# A minibinder for the molybdopterin synthase sulfur carrier subunit

Our target was the sulfur carrier subunit of bacterial molybdopterin synthase, a small protein that delivers sulfur during molybdenum cofactor synthesis. The site spanned strands and loops, with aromatic and aliphatic side chains alongside polar and basic ones.

Target sequence: MNRVIIELWLWLGNELQGDFESPSLMRSFREEKIEEGTNIRQLLDLLARRYPPLARVVFDLEAQRLHPYVVLNYNGSVISPYVVYDQVLQDGDKITVLPMYMGG

Starting binder, 63 residues: MDEKEKELIKFLKRILRSFRRYYKKNGKPPTKEEKQEFFELLLKLIKENGYDPDGIIELVFHD

The two are predicted to dock like this:
């Protein structure tokens, strides 16, 4: 089992009570245990199925991709609009989901 | 400045606009704690991409 950190800057602190730690309304995080070989898409799918607010705001379960108004930062690197969903997660990895204004 | 640095500044400006837009839509200013957390997020992203935050942070907030 690998451990990954999921951090959300999406103002979900009131909606994710109990399972996420939310230092403020804006920021929520959780340590998730995953099987070896789990990739980013599989992790997002698992989280969206477990937490309905994440299906609404983060990951479109039907389209199997991020909603267009968020971006994913993998271990601090700036990820282009093309998320590398097939990236296999390693123990200690951090996924940060940030709001992205698309009206530009 | 190099191309990667320009793209980082552009990315951070979009994140900043998203932060400001949230509070404008809700008619409520961010708390001091929320502003500090967000500022620290920006600094961390700059550092993690290999840049000195001092100069870049000013460019992110400049119109």
């Amino acid at each position: 089992m690998n451990r990954v950190i999921i951090e959300l800057w999406l103002w979900l602190g009131n909606e994710l009570q109990g399972d996420f730690e939310s230092p403020s309304l804006m920021r929520s995080f959780r340590e998730e245990k995953i099987e070896e070989g789990t990739n980013i898409r599989q992790l997002l799918d698992l989280l969206a199925r477990r937490y309905p607010p994440l299906a609404r705001v983060v990951f479109d379960l039907e389209a199997q991709r991020l909603h267009p108004y968020v971006v994913l930062n993998y271990n601090g690197s700036v990820i282009s609009p093309y998320v590398v969903y097939d990236q296999v997660l390693q123990d200690g990895d951090k996924i940060t989901v940030l709001p992205m204004y698309m009206g530009g | 400045m190099d191309e990667k640095e320009k793209e980082l500044i552009k990315f951070l400006k979009r994140i900043l606009r998203s932060f400001r837009r949230y509070y404008k839509k809700n008619g409520k200013p961010p708390t001091k704690e929320e502003k500090q957390e967000f500022f620290e997020l920006l600094l961390k992203l700059i550092k993690e991409n290999g840049y000195d935050p001092d100069g870049i942070i000013e460019l992110v907030f400049h119109d």

Two binder helices met this site. The first lay against the target's Trp11, Val78 and the stretch from Leu98 to Tyr101, while the second reached its Trp9, Ser24, Arg27 and Gly76. Each mutant was made from the best design so far, which I will call the reference. All structures and effects on binding here were computed predictions, presumably sensible guesses, and none was measured.

1. The first mutant combined Arg14His, Glu37Arg and Lys44Ser. Arg14 had touched the target's Met100 and Tyr101, and Lys44 sat near its Lys94. Glu37 had hydrogen-bonded to the target's Ser24 and formed a salt bridge with its Arg27. The set was predicted to be very harmful. The binder could not be placed reliably, perhaps because its Arg37 would repel the target's Arg27.

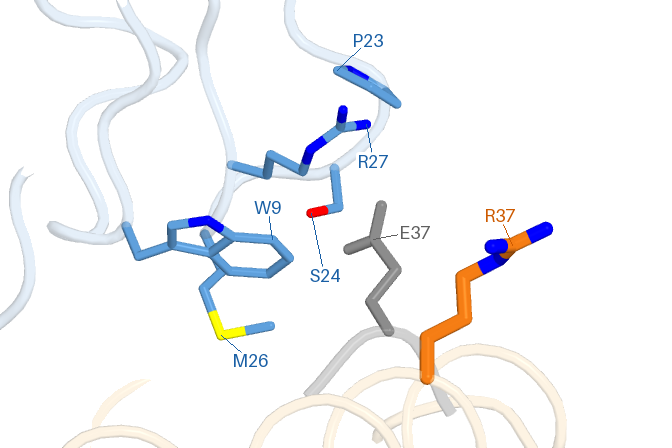
Glu37Arg is shown near the target's Trp9, Ser24 and Arg27, with the old side chain gray, the new one orange and target residues blue. Throughout, dashed lines are the polar contacts of just the one model drawn; the description keeps to bonds found in a majority of the models.

2. Next came Glu34Gln and Leu41Gly, in the second helix. Glu34 had grazed the target's Ser24 to Met26 loop, and Leu41 rested on its Trp9 and Leu98. The prediction was strongly harmful, with no dependable binding arrangement. Glycine probably left a hole between hydrophobic surfaces and weakened the helix.

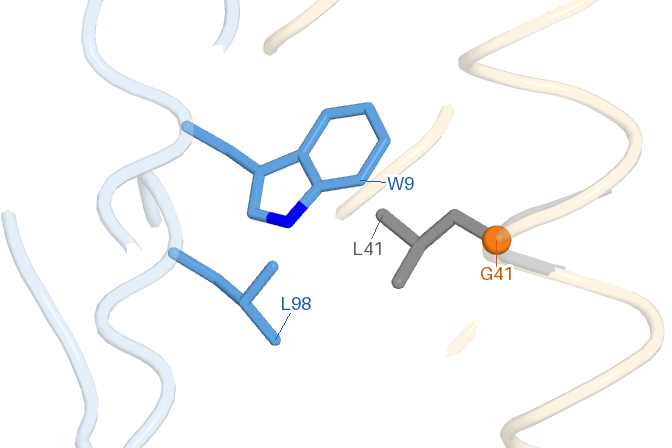
Leu41Gly is overlaid on the earlier pose, beside the target's Trp9 and Leu98.

3. Glu34Lys was paired with Phe38Tyr. Both old residues had brushed the target's Met26, and Phe38 also its Trp9. This was predicted to be very harmful, and the placement became uncertain. Such light contacts explain little, though a positive charge may be unwelcome near the target's Arg27.

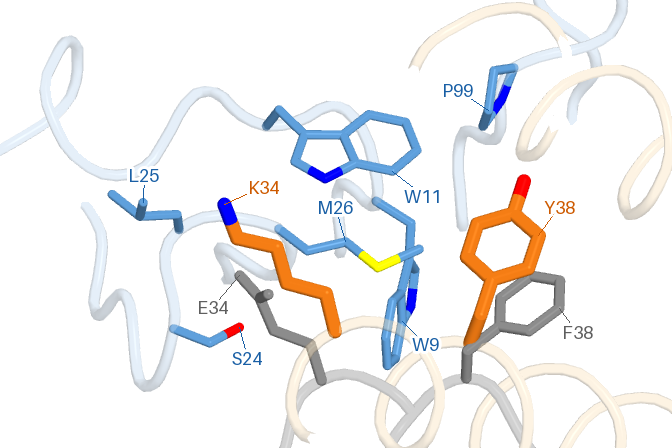
Phe38Tyr and Glu34Lys appear with the target's Trp9, Leu25 and Met26.

4. In the first helix, Arg14Phe and Ser18His replaced residues that had hydrogen-bonded to the target's backbone, both at Tyr101 and the serine also at Pro99. The pair was predicted to be severely harmful. Both new rings touched the target's Tyr101, but those bonds vanished, and the binder's Ile15 left the target's Leu98. Histidine may have been too bulky for so close an approach.

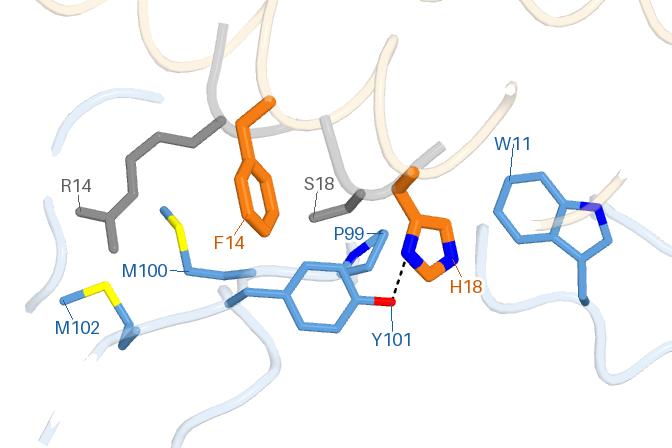
Ser18His and Arg14Phe are drawn with the target's Trp11, Pro99, Met100 and Tyr101.

5. Glu37Tyr replaced the partner of the target's Ser24 and Arg27, and Phe38Met replaced the ring skimming its Trp9 and Met26. Together they were predicted to be very harmful. No trustworthy pose emerged. As with arginine earlier, a larger residue lacking the carboxylate may have suited position 37 poorly.

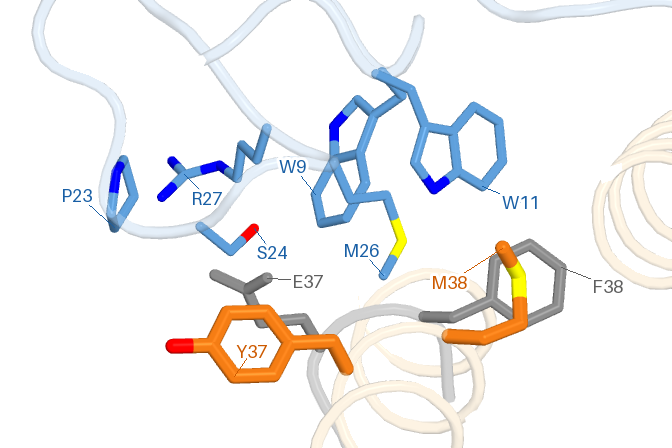
Glu37Tyr and Phe38Met are shown with the target's Trp9, Ser24, Met26 and Arg27.

6. Phe11Gly came with Phe38Val. Phe11 had covered the target's Val71, Val78, Leu98 and Met100, whereas Phe38 made only glancing contact. The changes were predicted to be harmful. Val38 reached the target's Met26, but Gly11 held nothing steadily, so lost hydrophobic burial was a likely cost.

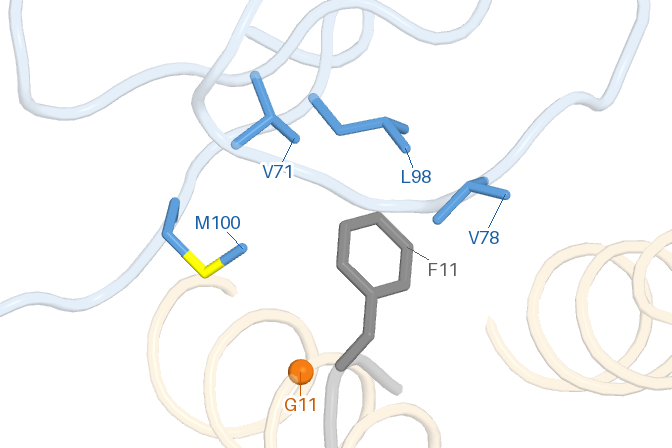
Phe11Gly is shown with the target's Val71, Val78, Leu98 and Met100.

7. Arg21Met and Glu34Lys altered a residue lying against the target's Tyr101 and another at the edge of its Ser24 to Met26 loop. The predicted effect was very harmful, and the binder's position was unresolved. Every mutant lacking Glu34 had fared this way, suggesting that its charge mattered, although it was never changed alone.

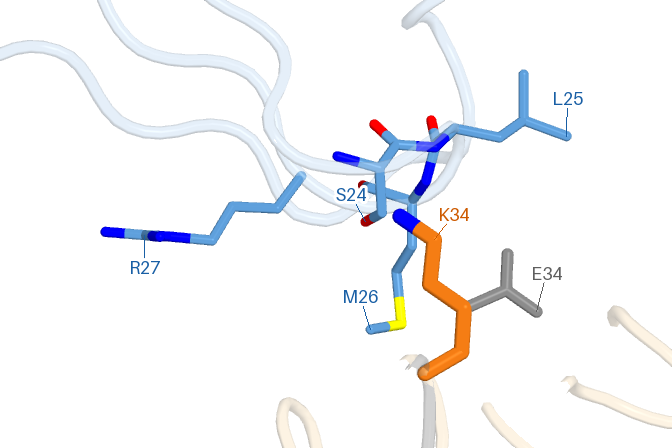
Glu34Lys is overlaid on the earlier pose, near the target's Ser24 through Arg27.

8. Phe11Ile and Arg21Tyr revisited the residues facing the target's Val78 patch and Tyr101, respectively. This mutant was predicted to be helpful and became the reference. Ile11 met the target's Ile79, Tyr21 lay against its Tyr101, and the binder's Leu45 gained the target's Leu98, although Glu37 lost its salt bridge. A smaller hydrophobe may have let the helices settle, or the paired aromatic rings may have helped.

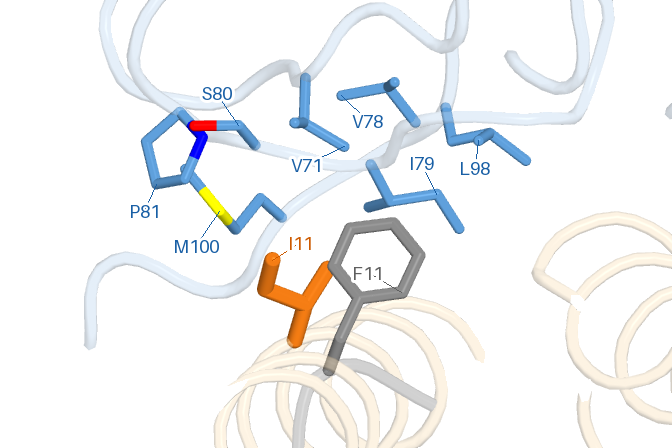
Phe11Ile appears among the target's Val71, Val78, Ile79 and Leu98.

9. On that background came Tyr22Leu, Leu41Val and Asn49Thr. Tyr22 had leaned on the target's Trp11, Leu41 on its Trp9 and Leu98, and Asn49 had bonded to its Val78 backbone. The trio was predicted to be highly harmful, leaving no reliable pose. Shortening several contact residues at once probably removed too much support.

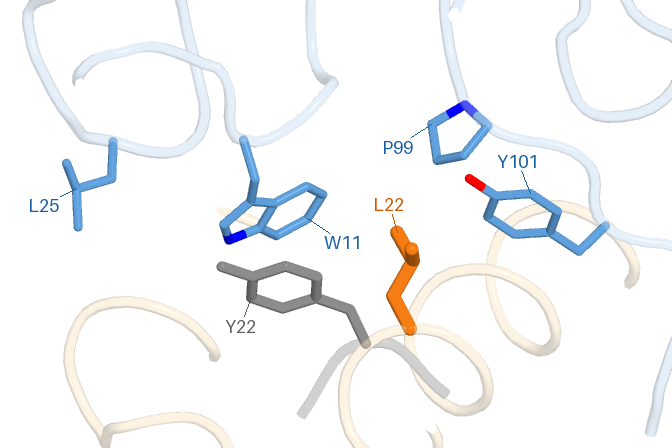
Tyr22Leu is drawn with the target's Trp11, Leu25, Pro99 and Tyr101.

10. Leu8Phe and Tyr22Leu changed residues touching the target's Ile79 and Trp11, respectively. They were predicted to be very harmful. Phe8 met the target's Val78, and Leu22 its Trp11 and Pro99, but the binder's Tyr23 lost its hydrogen bond to that tryptophan. Despite gains elsewhere, disturbing the tyrosine pair may have been costly.

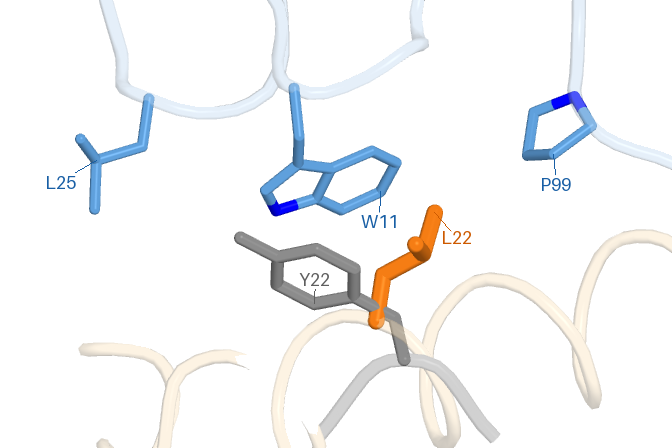
Tyr22Leu is shown beside the target's Trp11, Leu25 and Pro99.

11. Arg17Met and Glu48Tyr replaced the neighbors of the target's Tyr101 and Gly76. The prediction was harmful. Both new residues kept those partners, but the binder's Ser18 lost its bond to the target's Pro99, and Leu45 parted from the target's Leu98. The helices may have shifted into a poorer fit.

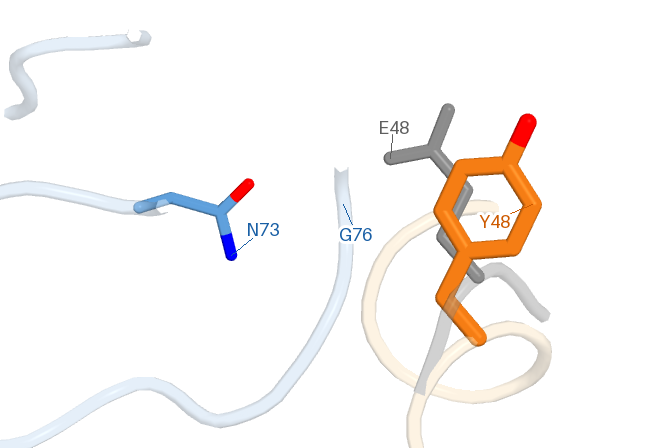
Glu48Tyr appears with the target's Asn73 and Gly76.

12. Ile11Leu was combined with Leu12Phe. Ile11 had touched the target's Ile79, while Leu12 had no lasting contact. This was predicted to be harmful. Leu11 reached the target's Val71, Val78 and Met100, Phe12 stayed unengaged, and Ser18 again lost its bond to the target's Pro99. Shape at position 11 may matter, or Phe12 may have strained the binder itself.

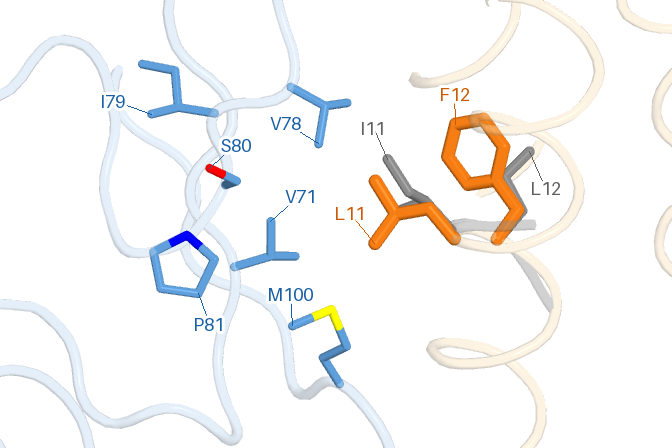
Ile11Leu and Leu12Phe are drawn with the target's Val71, Val78, Ile79 and Met100.

13. Then came Arg17Lys and Ser18Ala. Arg17 had rested on the target's Tyr101, and Ser18 had bonded to its backbone from Pro99 to Tyr101. The pair was predicted to be helpful and was carried forward. Lys17 kept its partner, Ala18 nestled against the same stretch without those bonds, and Glu48 gained a hydrogen bond to the target's Asn73. A small, helix-favoring residue may have been worth more than the hydroxyl.

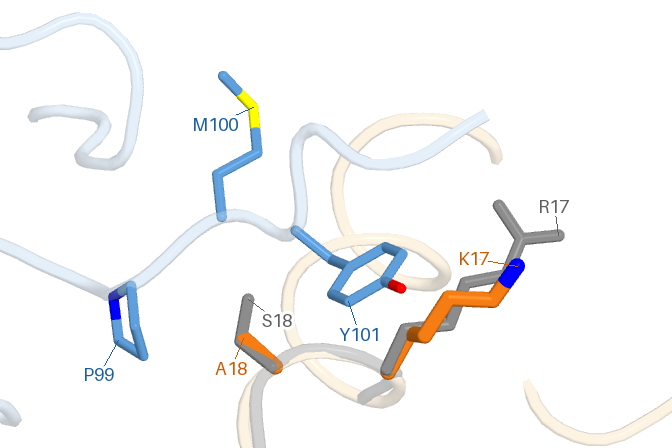
Ser18Ala and Arg17Lys are shown against the target's Pro99, Met100 and Tyr101.

14. Tyr21Met and Tyr23Trp replaced one ring on the target's Tyr101 and another hydrogen-bonded to its Trp11. They were predicted to be harmless, leaving things about level, and the reference stayed. Met21 kept its contact, while Trp23 only grazed the target. New contacts from the binder's Phe19 to the target's Trp9 and Pro99 may have compensated.

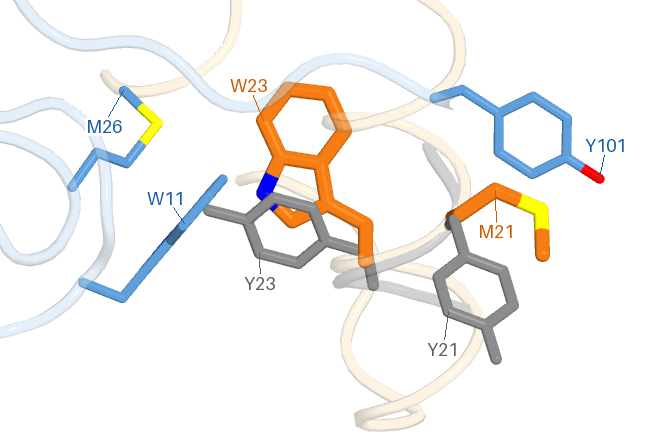
Tyr23Trp and Tyr21Met appear with the target's Trp11, Met26 and Tyr101.

15. Glu48Pro and Asn49Met changed residues that both hydrogen-bonded to the target's Asn73, with Asn49 also bonding to its Val78 backbone. The mutant was predicted to be harmful. Those bonds disappeared, leaving Met49 against the target's Val78 and Pro48 scarcely reaching its Gly76. Lost polar pairing, or proline distorting the helix, could account for this.

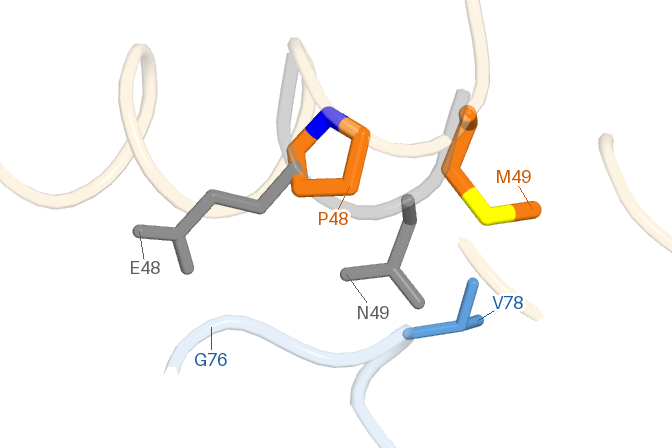
Asn49Met and Glu48Pro are shown near the target's Gly76 and Val78, with the old binder overlaid on the new pose.

16. Arg14Gly, Asn26Lys and Asn49Gln came together. Arg14 had touched the target's Met100 and bonded backbone to backbone with its Tyr101. Asn26 had no steady partner, and Asn49 engaged the target's Asn73, Ser77 and Val78. The set was predicted to be helpful and became the reference. Gly14 kept the backbone bond, Lys26 brushed the target's Leu25, and Gln49 bonded to its Gly76 backbone. The arginine side chain seemed dispensable, but these contacts did not clearly explain the gain.

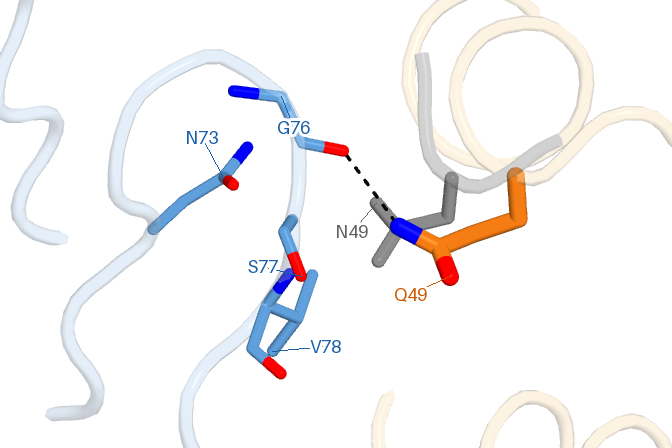
Asn49Gln is drawn with the target's Asn73, Gly76, Ser77 and Val78.

That mutant was the best overall, carrying Phe11Ile, Arg14Gly, Arg17Lys, Ser18Ala, Arg21Tyr, Asn26Lys and Asn49Gln. It was predicted to be far better than the start, with a confidently modelled interface.

Final sequence: MDEKEKELIKILKGILKAFRYYYKKKGKPPTKEEKQEFFELLLKLIKEQGYDPDGIIELVFHD

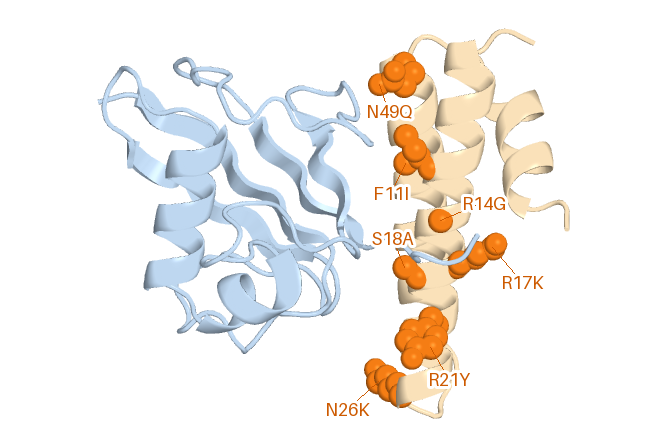
The whole final complex is shown with the target pale blue, the binder pale orange and side chains that differ from the start as orange spheres.

So what does this target want? Changes always came in groups, so the lessons for single positions are inferences. Along the binder's first helix, the predictions favored isoleucine at 11, by the target's Val78, and a close approach to its Pro99 to Tyr101 stretch. That meant a backbone hydrogen bond from 14, a small residue at 18, and lysine at 17 and tyrosine at 21 against the target's Tyr101. They also favored keeping Tyr22 on the target's Trp11, while position 23 tolerated tryptophan.

Along the second helix, they favored Leu41 on the target's Trp9 and Leu98, Phe38 on its Met26, and glutamates at 34 and 37. Glu37 kept its bond to the target's Ser24, though its salt bridge appeared optional. Hydrogen-bonding residues at 48 and 49 suited the target's Asn73 and Gly76. The predictions argued against positive charge at 34 or 37, bulk at 18, glycine at 11, shorter side chains at 22 or 41, and proline at 48.